Client: The target is a bacterial HicB-like antitoxin domain-containing protein: MRYKIVFEWDEGDGGFTVTVPALPGCITEGDTIEEALVNAKEAIRGYLKALEIQGKPIPQSDAIPFEKQELVINI

The starting nanobody, numbered sequentially along its chain, is: QVQLVESGGGLVQAGGSLRLSCAASGSTSSIILTGWYRQAPGKERELVAAISGNGRSTYYADSVKGRFTISRDNAKNTVYLQMNSLKPEDTAVYYCAALLRGADYLYWGQGTQVTVSS

Consultant: All structures and binding effects discussed here are computed estimates, untested by experiment.

Client: With the starting design as the template, what does alanine in place of Ile32 in CDR1 do?

Consultant: It is predicted to be deleterious. Ile32 rests against Glu42 and Ala43 on a target helix, and alanine is probably too small to fill that space, though the mutant's placement is too uncertain to confirm this.

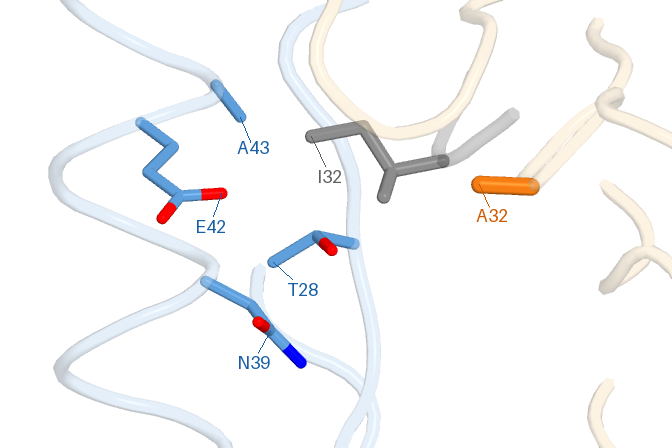
Alanine in place of Ile32 near Glu42 and Ala43, with the old side chain gray, the new one orange and target residues blue. Here and below, any dashes link polar atoms that lie close in one sampled model; the text counts only contacts that most of the models share.

Client: What about glutamine in place of Gly102 in CDR3?

Consultant: The mutant scores level with the template. Gly102 only grazes the target's Glu42, so there may be little to lose. The model gives no dependable position for the glutamine.

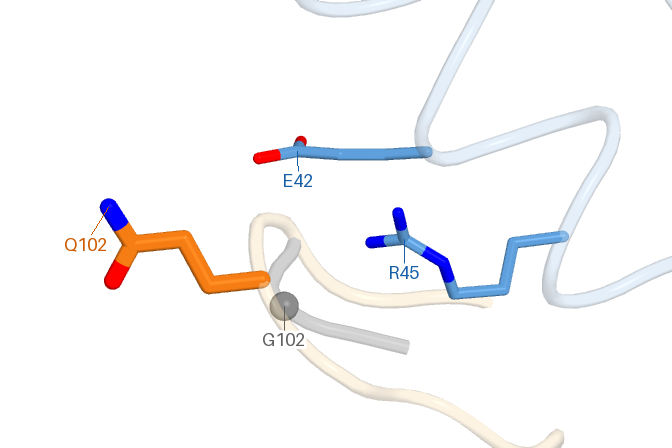
Glutamine in place of Gly102, with target Glu42 and Arg45.

Client: Suppose CDR2 takes both glutamate in place of Ile51 and serine in place of Arg56?

Consultant: Predicted affinity is lower. Ile51 hardly meets the target's Ile27, whereas Arg56 forms salt bridges with target Asp13 and Asp31, lies against Thr17 and hydrogen-bonds to Glu29 and Gly30. Losing arginine is a plausible cause, but the substitutions come together and the mutant's pose is unreliable.

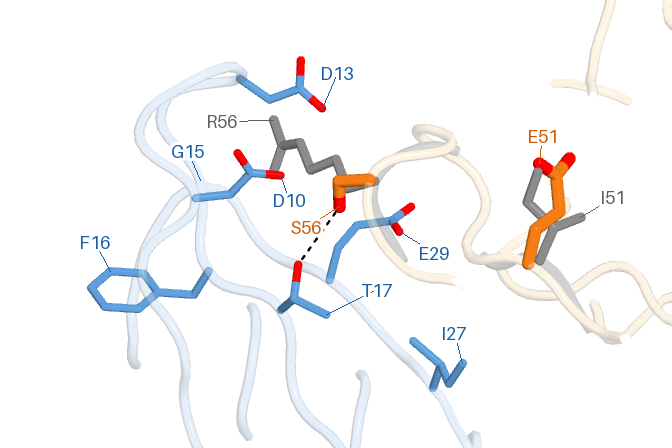
Glutamate in place of Ile51 and serine in place of Arg56, with target Asp13, Thr17, Ile27 and Glu29.

Client: How does tyrosine in place of Leu99 in CDR3 fare?

Consultant: It is predicted to be neutral. Leu99 covers the target's Ala43 and Gly46, small residues that leave the helix surface accessible. The larger ring brings no evident advantage, and where it settles is unclear.

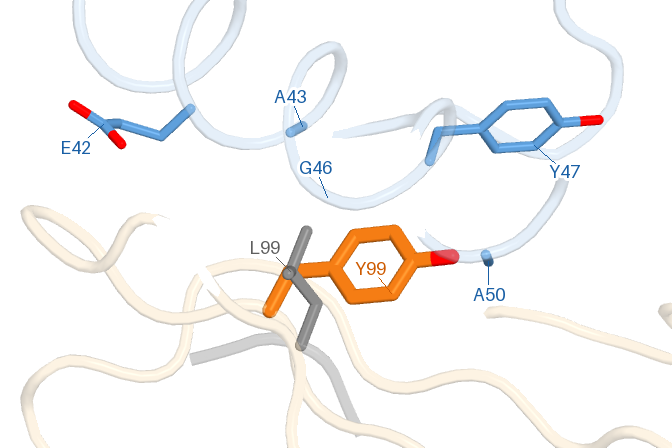
Tyrosine in place of Leu99, with target Ala43, Gly46 and Tyr47.

Client: And tyrosine in place of Asp104, in the same loop?

Consultant: Predicted affinity is about the same. The aspartate just brushes the target's Lys49, while tyrosine leans on target Arg45. Aromatic rings pair well with arginine, but this exchange seems to bring no net gain.

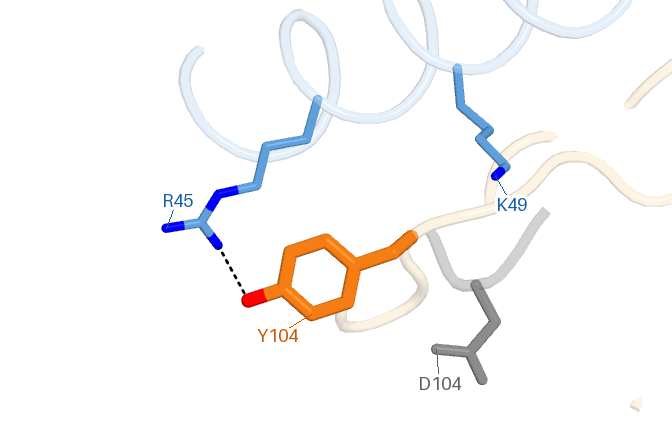
Tyrosine in place of Asp104, with target Arg45 and Lys49.

Client: What happens with asparagine in place of Arg56?

Consultant: This mutant scores below the template. Arginine reaches across the target's Thr17 and Glu29 to the acidic Asp13 and Asp31. Asparagine may be too short to cover that surface, although its own contacts cannot be assigned with confidence.

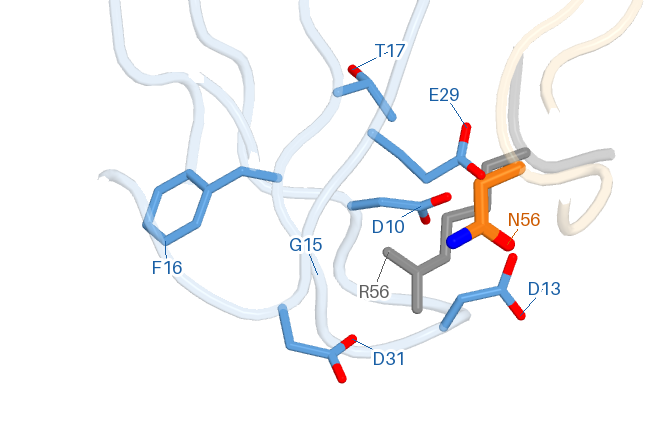
Asparagine in place of Arg56, with target Asp13, Thr17, Glu29 and Asp31.

Client: What does isoleucine in place of Gly102 give?

Consultant: A neutral prediction. Glycine's faint contact with the target's Glu42 becomes a backbone hydrogen bond, which makes no direct use of the added hydrophobic side chain.

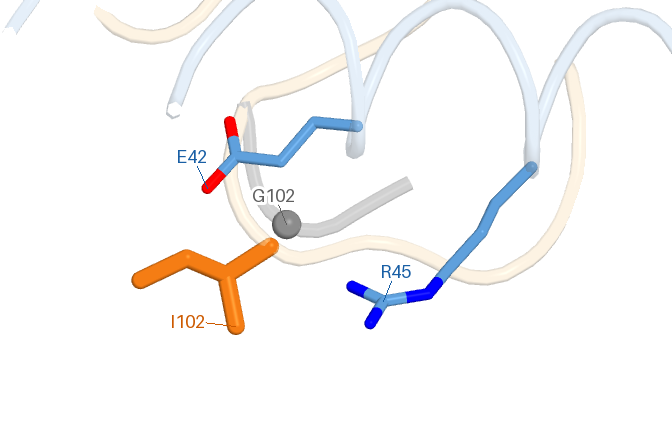
Isoleucine in place of Gly102, with target Glu42 and Arg45.

Client: How about isoleucine in place of Leu99?

Consultant: It is predicted to bind better and becomes the template. Both isomers sit on the target's Ala43 and Gly46, so the contacts do not explain the gain. Branching closer to the backbone may steady CDR3 or fit the helix more closely.

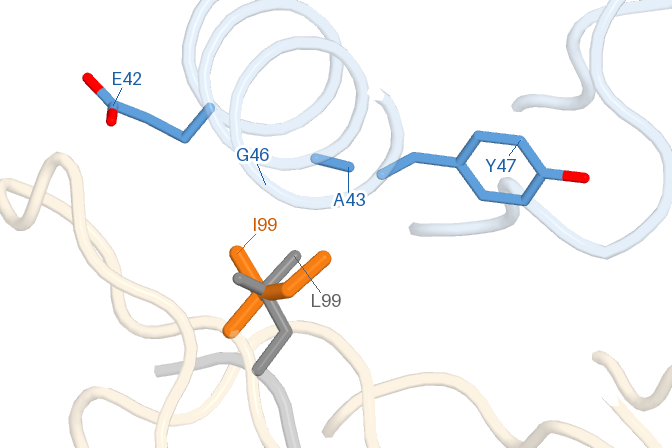
Isoleucine in place of Leu99, with target Ala43 and Gly46.

Client: What is the effect of leucine in place of Gly102?

Consultant: The mutant scores about even with the template. Leucine hydrogen-bonds through its backbone to the target's Glu42, while the binder's Ile99 slips off target Ala43. With glutamine and isoleucine also neutral, side-chain identity appears to matter little here.

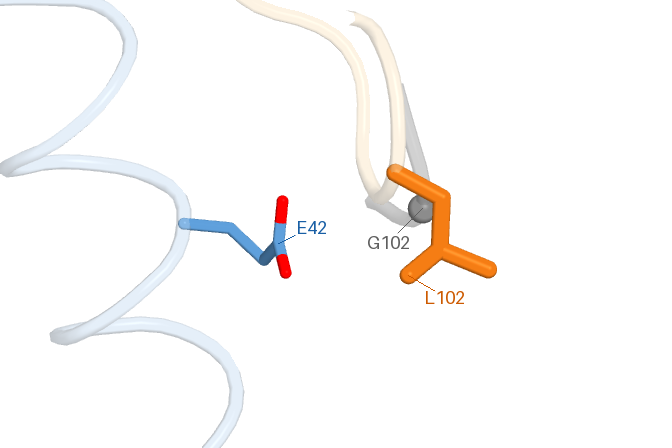
Leucine in place of Gly102, with target Glu42.

Client: And aspartate in place of Leu33 in CDR1?

Consultant: Predicted affinity drops. Leucine's packing on the target's Ile27 gives way to a hydrogen bond with that residue's backbone, and the binder's Ala50 and Tyr59 also meet Ile27. The cost of burying a negative charge beside this nonpolar strand residue may outweigh those gains.

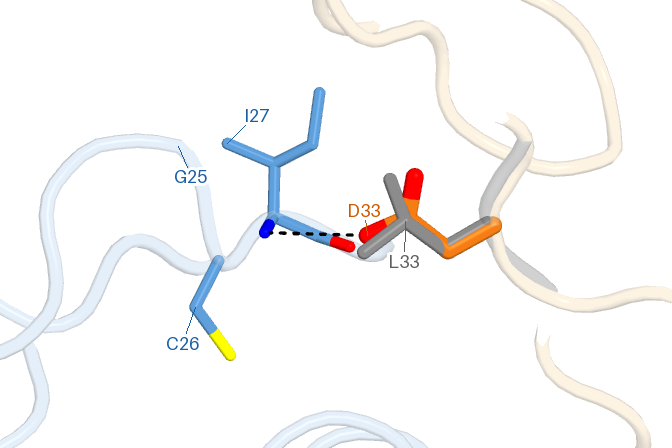
Aspartate in place of Leu33, with target Gly25, Cys26 and Ile27.

Client: What about isoleucine in place of Ser57 in CDR2?

Consultant: This substitution is predicted to be beneficial and is carried forward. Serine touches only the target's Ile27, while isoleucine spans Ile27 and Thr17, probably burying more of the sheet's nonpolar face. Neighboring binder residues rearrange their contacts with target Glu29, and Arg56 gives up its salt bridge to Asp13.

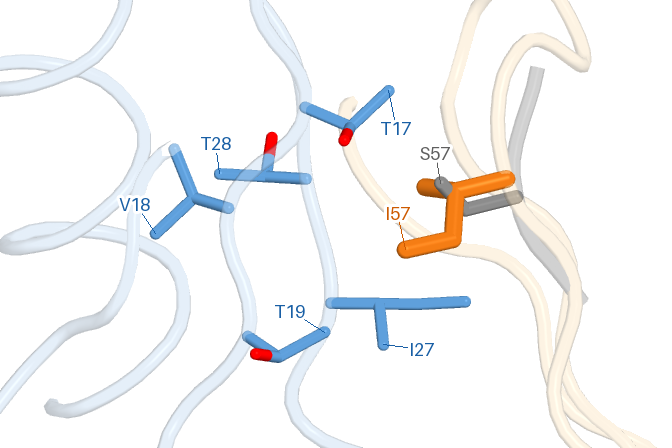
Isoleucine in place of Ser57, with target Thr17 and Ile27.

Client: How does proline in place of Arg56 turn out?

Consultant: It scores far below the template. Arginine's hydrogen bonds to the target's Glu29 and Gly30, its salt bridge to Asp31 and its packing on Thr17 all vanish, leaving only contact with Asp13. Proline lacks a backbone NH and restricts loop shape, which may explain why the binder's Ser52 and the more distant Glu44 and Leu47 lose contacts too.

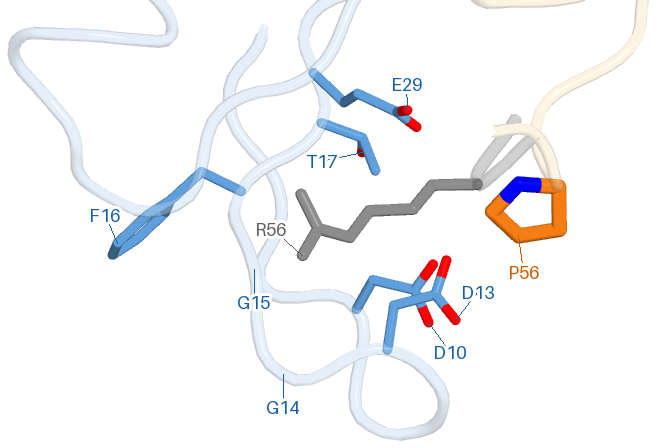
Proline in place of Arg56, with target Asp13, Thr17 and Glu29.

Client: What comes of glutamine in place of Asn54, also in CDR2?

Consultant: Predicted affinity is higher, making this the new template. Glutamine keeps the packing and backbone hydrogen bond to the target's Glu29 but loses asparagine's side-chain bond. The binder's Gly55 gains a backbone bond to Glu29, so the benefit may come from how the loop sits.

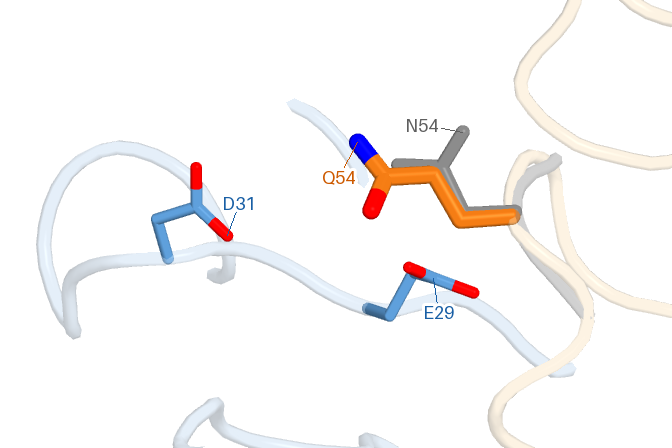
Glutamine in place of Asn54, with target Glu29 and Asp31.

Client: What if CDR1 has valine in place of Ile32 and asparagine in place of Leu33?

Consultant: The pair scores above the template, and both are kept. Valine retains isoleucine's packing on the target's Asn39 and Ala43, loses Glu42 and adds a backbone hydrogen bond to Thr28. Asparagine trades leucine's packing for a hydrogen bond to the backbone of target Ile27, as aspartate does, but without the charge. This mutant alone cannot divide the credit.

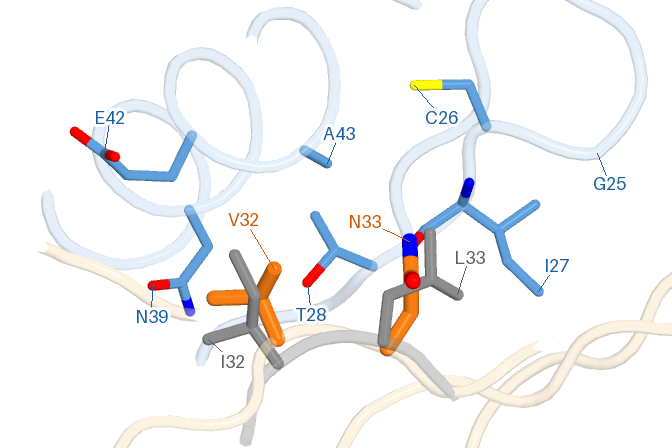
Valine in place of Ile32 and asparagine in place of Leu33, with target Ile27, Thr28, Asn39 and Ala43.

Client: And going back to leucine in place of Ile99?

Consultant: That is predicted to bind worse. In this template isoleucine packs only on the target's Gly46, while leucine also reaches Glu42 and Ala43, but the binder's Leu106 loses target Lys49. Isoleucine is favored in both settings, which suggests that shape matters more than wider contact.

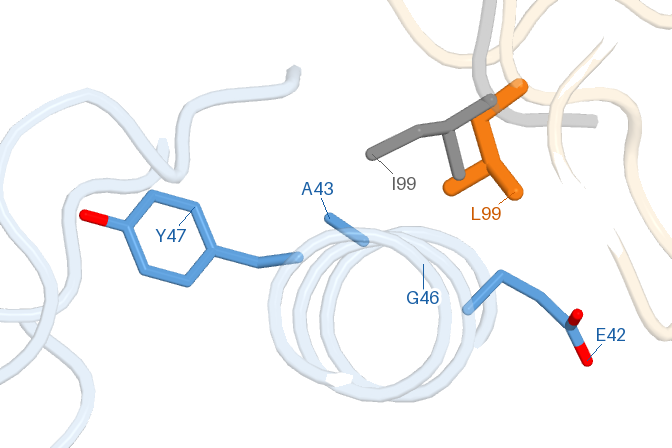
Leucine in place of Ile99, with target Glu42, Ala43 and Gly46.

Client: What does asparagine in place of Tyr105 in CDR3 do?

Consultant: The prediction is beneficial, and the template takes it on. Tyrosine simply lies against the target's Arg45. Asparagine keeps that contact and hydrogen-bonds to Glu42 and Lys49. The binder's Ala103 gains backbone bonds to Arg45 and Lys49, and its Trp108 meets target Ala50. A small amide, able to donate and accept hydrogen bonds, seems to suit this helix face of mixed charge.

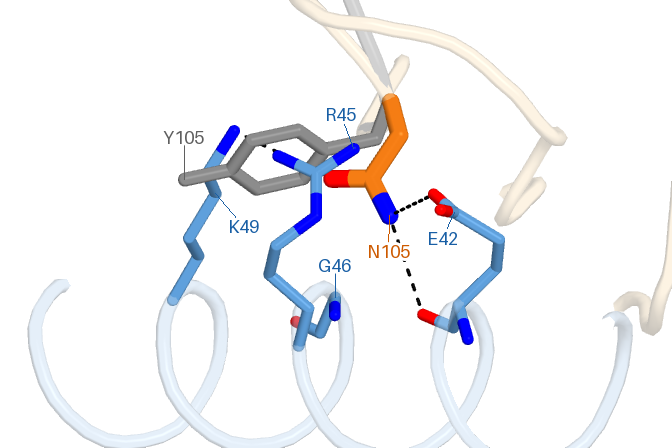
Asparagine in place of Tyr105, with target Glu42, Arg45 and Lys49.

Client: How does isoleucine in place of Tyr59 in CDR2 compare?

Consultant: It is predicted to be deleterious. Tyrosine covers the target's Pro24, Gly25 and Ile27, while isoleucine misses Pro24, and the binder's Glu44 loses target Lys56. A broad, flat ring probably fits this proline-glycine turn better.

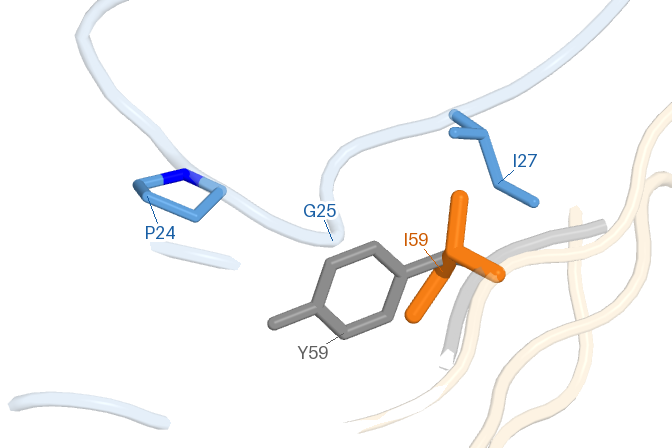
Isoleucine in place of Tyr59, with target Pro24, Gly25 and Ile27.

Client: What about returning to isoleucine in place of Val32?

Consultant: Predicted affinity is essentially unchanged, so valine stays. Isoleucine keeps the contacts with the target's Thr28, Asn39 and Ala43 and adds Glu42, while the binder's Arg101 and Asn105 each loosen their hold on Glu42. Since either residue serves, Asn33 probably accounts for the earlier pair's gain.

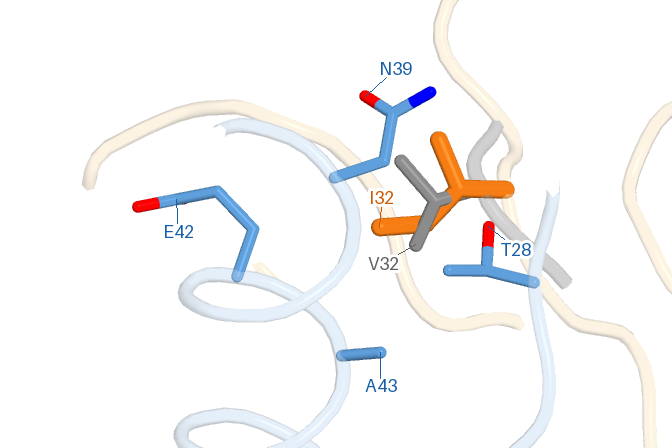
Isoleucine in place of Val32, with target Thr28, Asn39, Glu42 and Ala43.

Client: And glutamine in place of Arg56?

Consultant: It scores on a par with the template, which keeps arginine. Glutamine gives up salt bridges to the target's Glu29 and Asp31 and packing on Thr17, but preserves hydrogen bonds to Gly14 and Glu29 and touches Asp13. Positive charge therefore looks dispensable in this template. Reach and hydrogen bonding may matter more, though the shorter residues are compared in earlier templates.

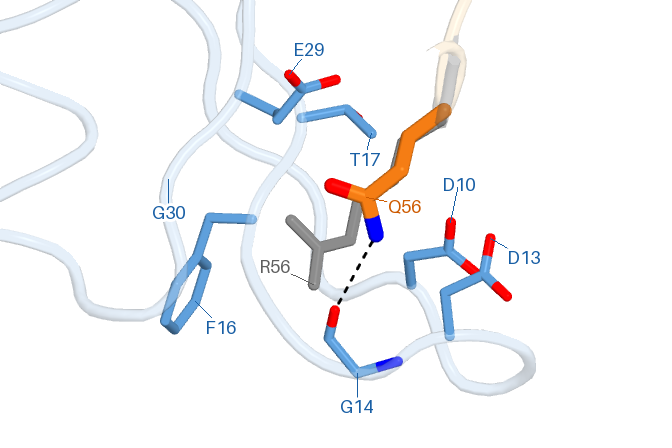
Glutamine in place of Arg56, with target Asp13, Gly14 and Glu29.

Client: Which design comes out best overall?

Consultant: The one carrying Val32, Asn33, Gln54, Ile57, Ile99 and Asn105. It is predicted to bind far better than the starting nanobody, with a confidently modeled interface. Its sequence is: QVQLVESGGGLVQAGGSLRLSCAASGSTSSIVNTGWYRQAPGKERELVAAISGQGRITYYADSVKGRFTISRDNAKNTVYLQMNSLKPEDTAVYYCAAILRGADNLYWGQGTQVTVSS

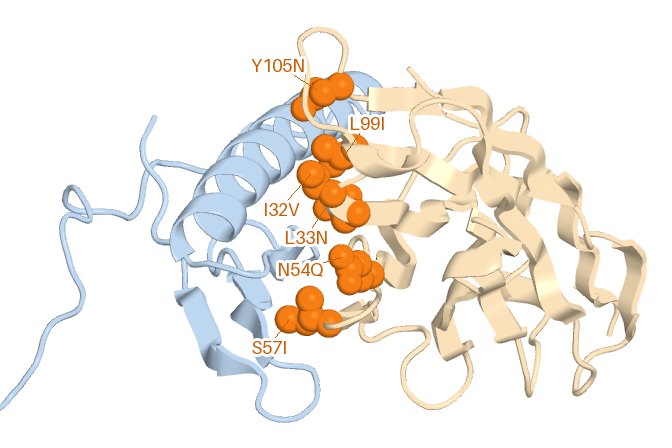
The whole final complex, with the target pale blue, the binder pale orange and side chains that differ from the start as orange spheres.

Client: What does this target want from a binder?

Consultant: The predictions favor a binder that holds the sheet and the neighboring helix together. On the sheet side, they favor glutamine at binder position 54 within a loop whose backbone hydrogen-bonds to target Glu29, and a long polar side chain, arginine or glutamine, at 56. Isoleucine at 57 covers target Thr17 and Ile27, tyrosine at 59 covers Pro24 and Gly25, and an uncharged amide at 33 bonds to the Ile27 backbone.

On the helix, they favor valine or isoleucine at binder position 32 against target Asn39 and Ala43, isoleucine at 99 over Gly46, and asparagine at 105 between Glu42 and Lys49. Larger side chains at 102 and 104 bring no predicted gain. The choices to avoid are alanine at 32, aspartate at 33, isoleucine at 59, leucine at 99, and short side chains or, above all, proline at 56.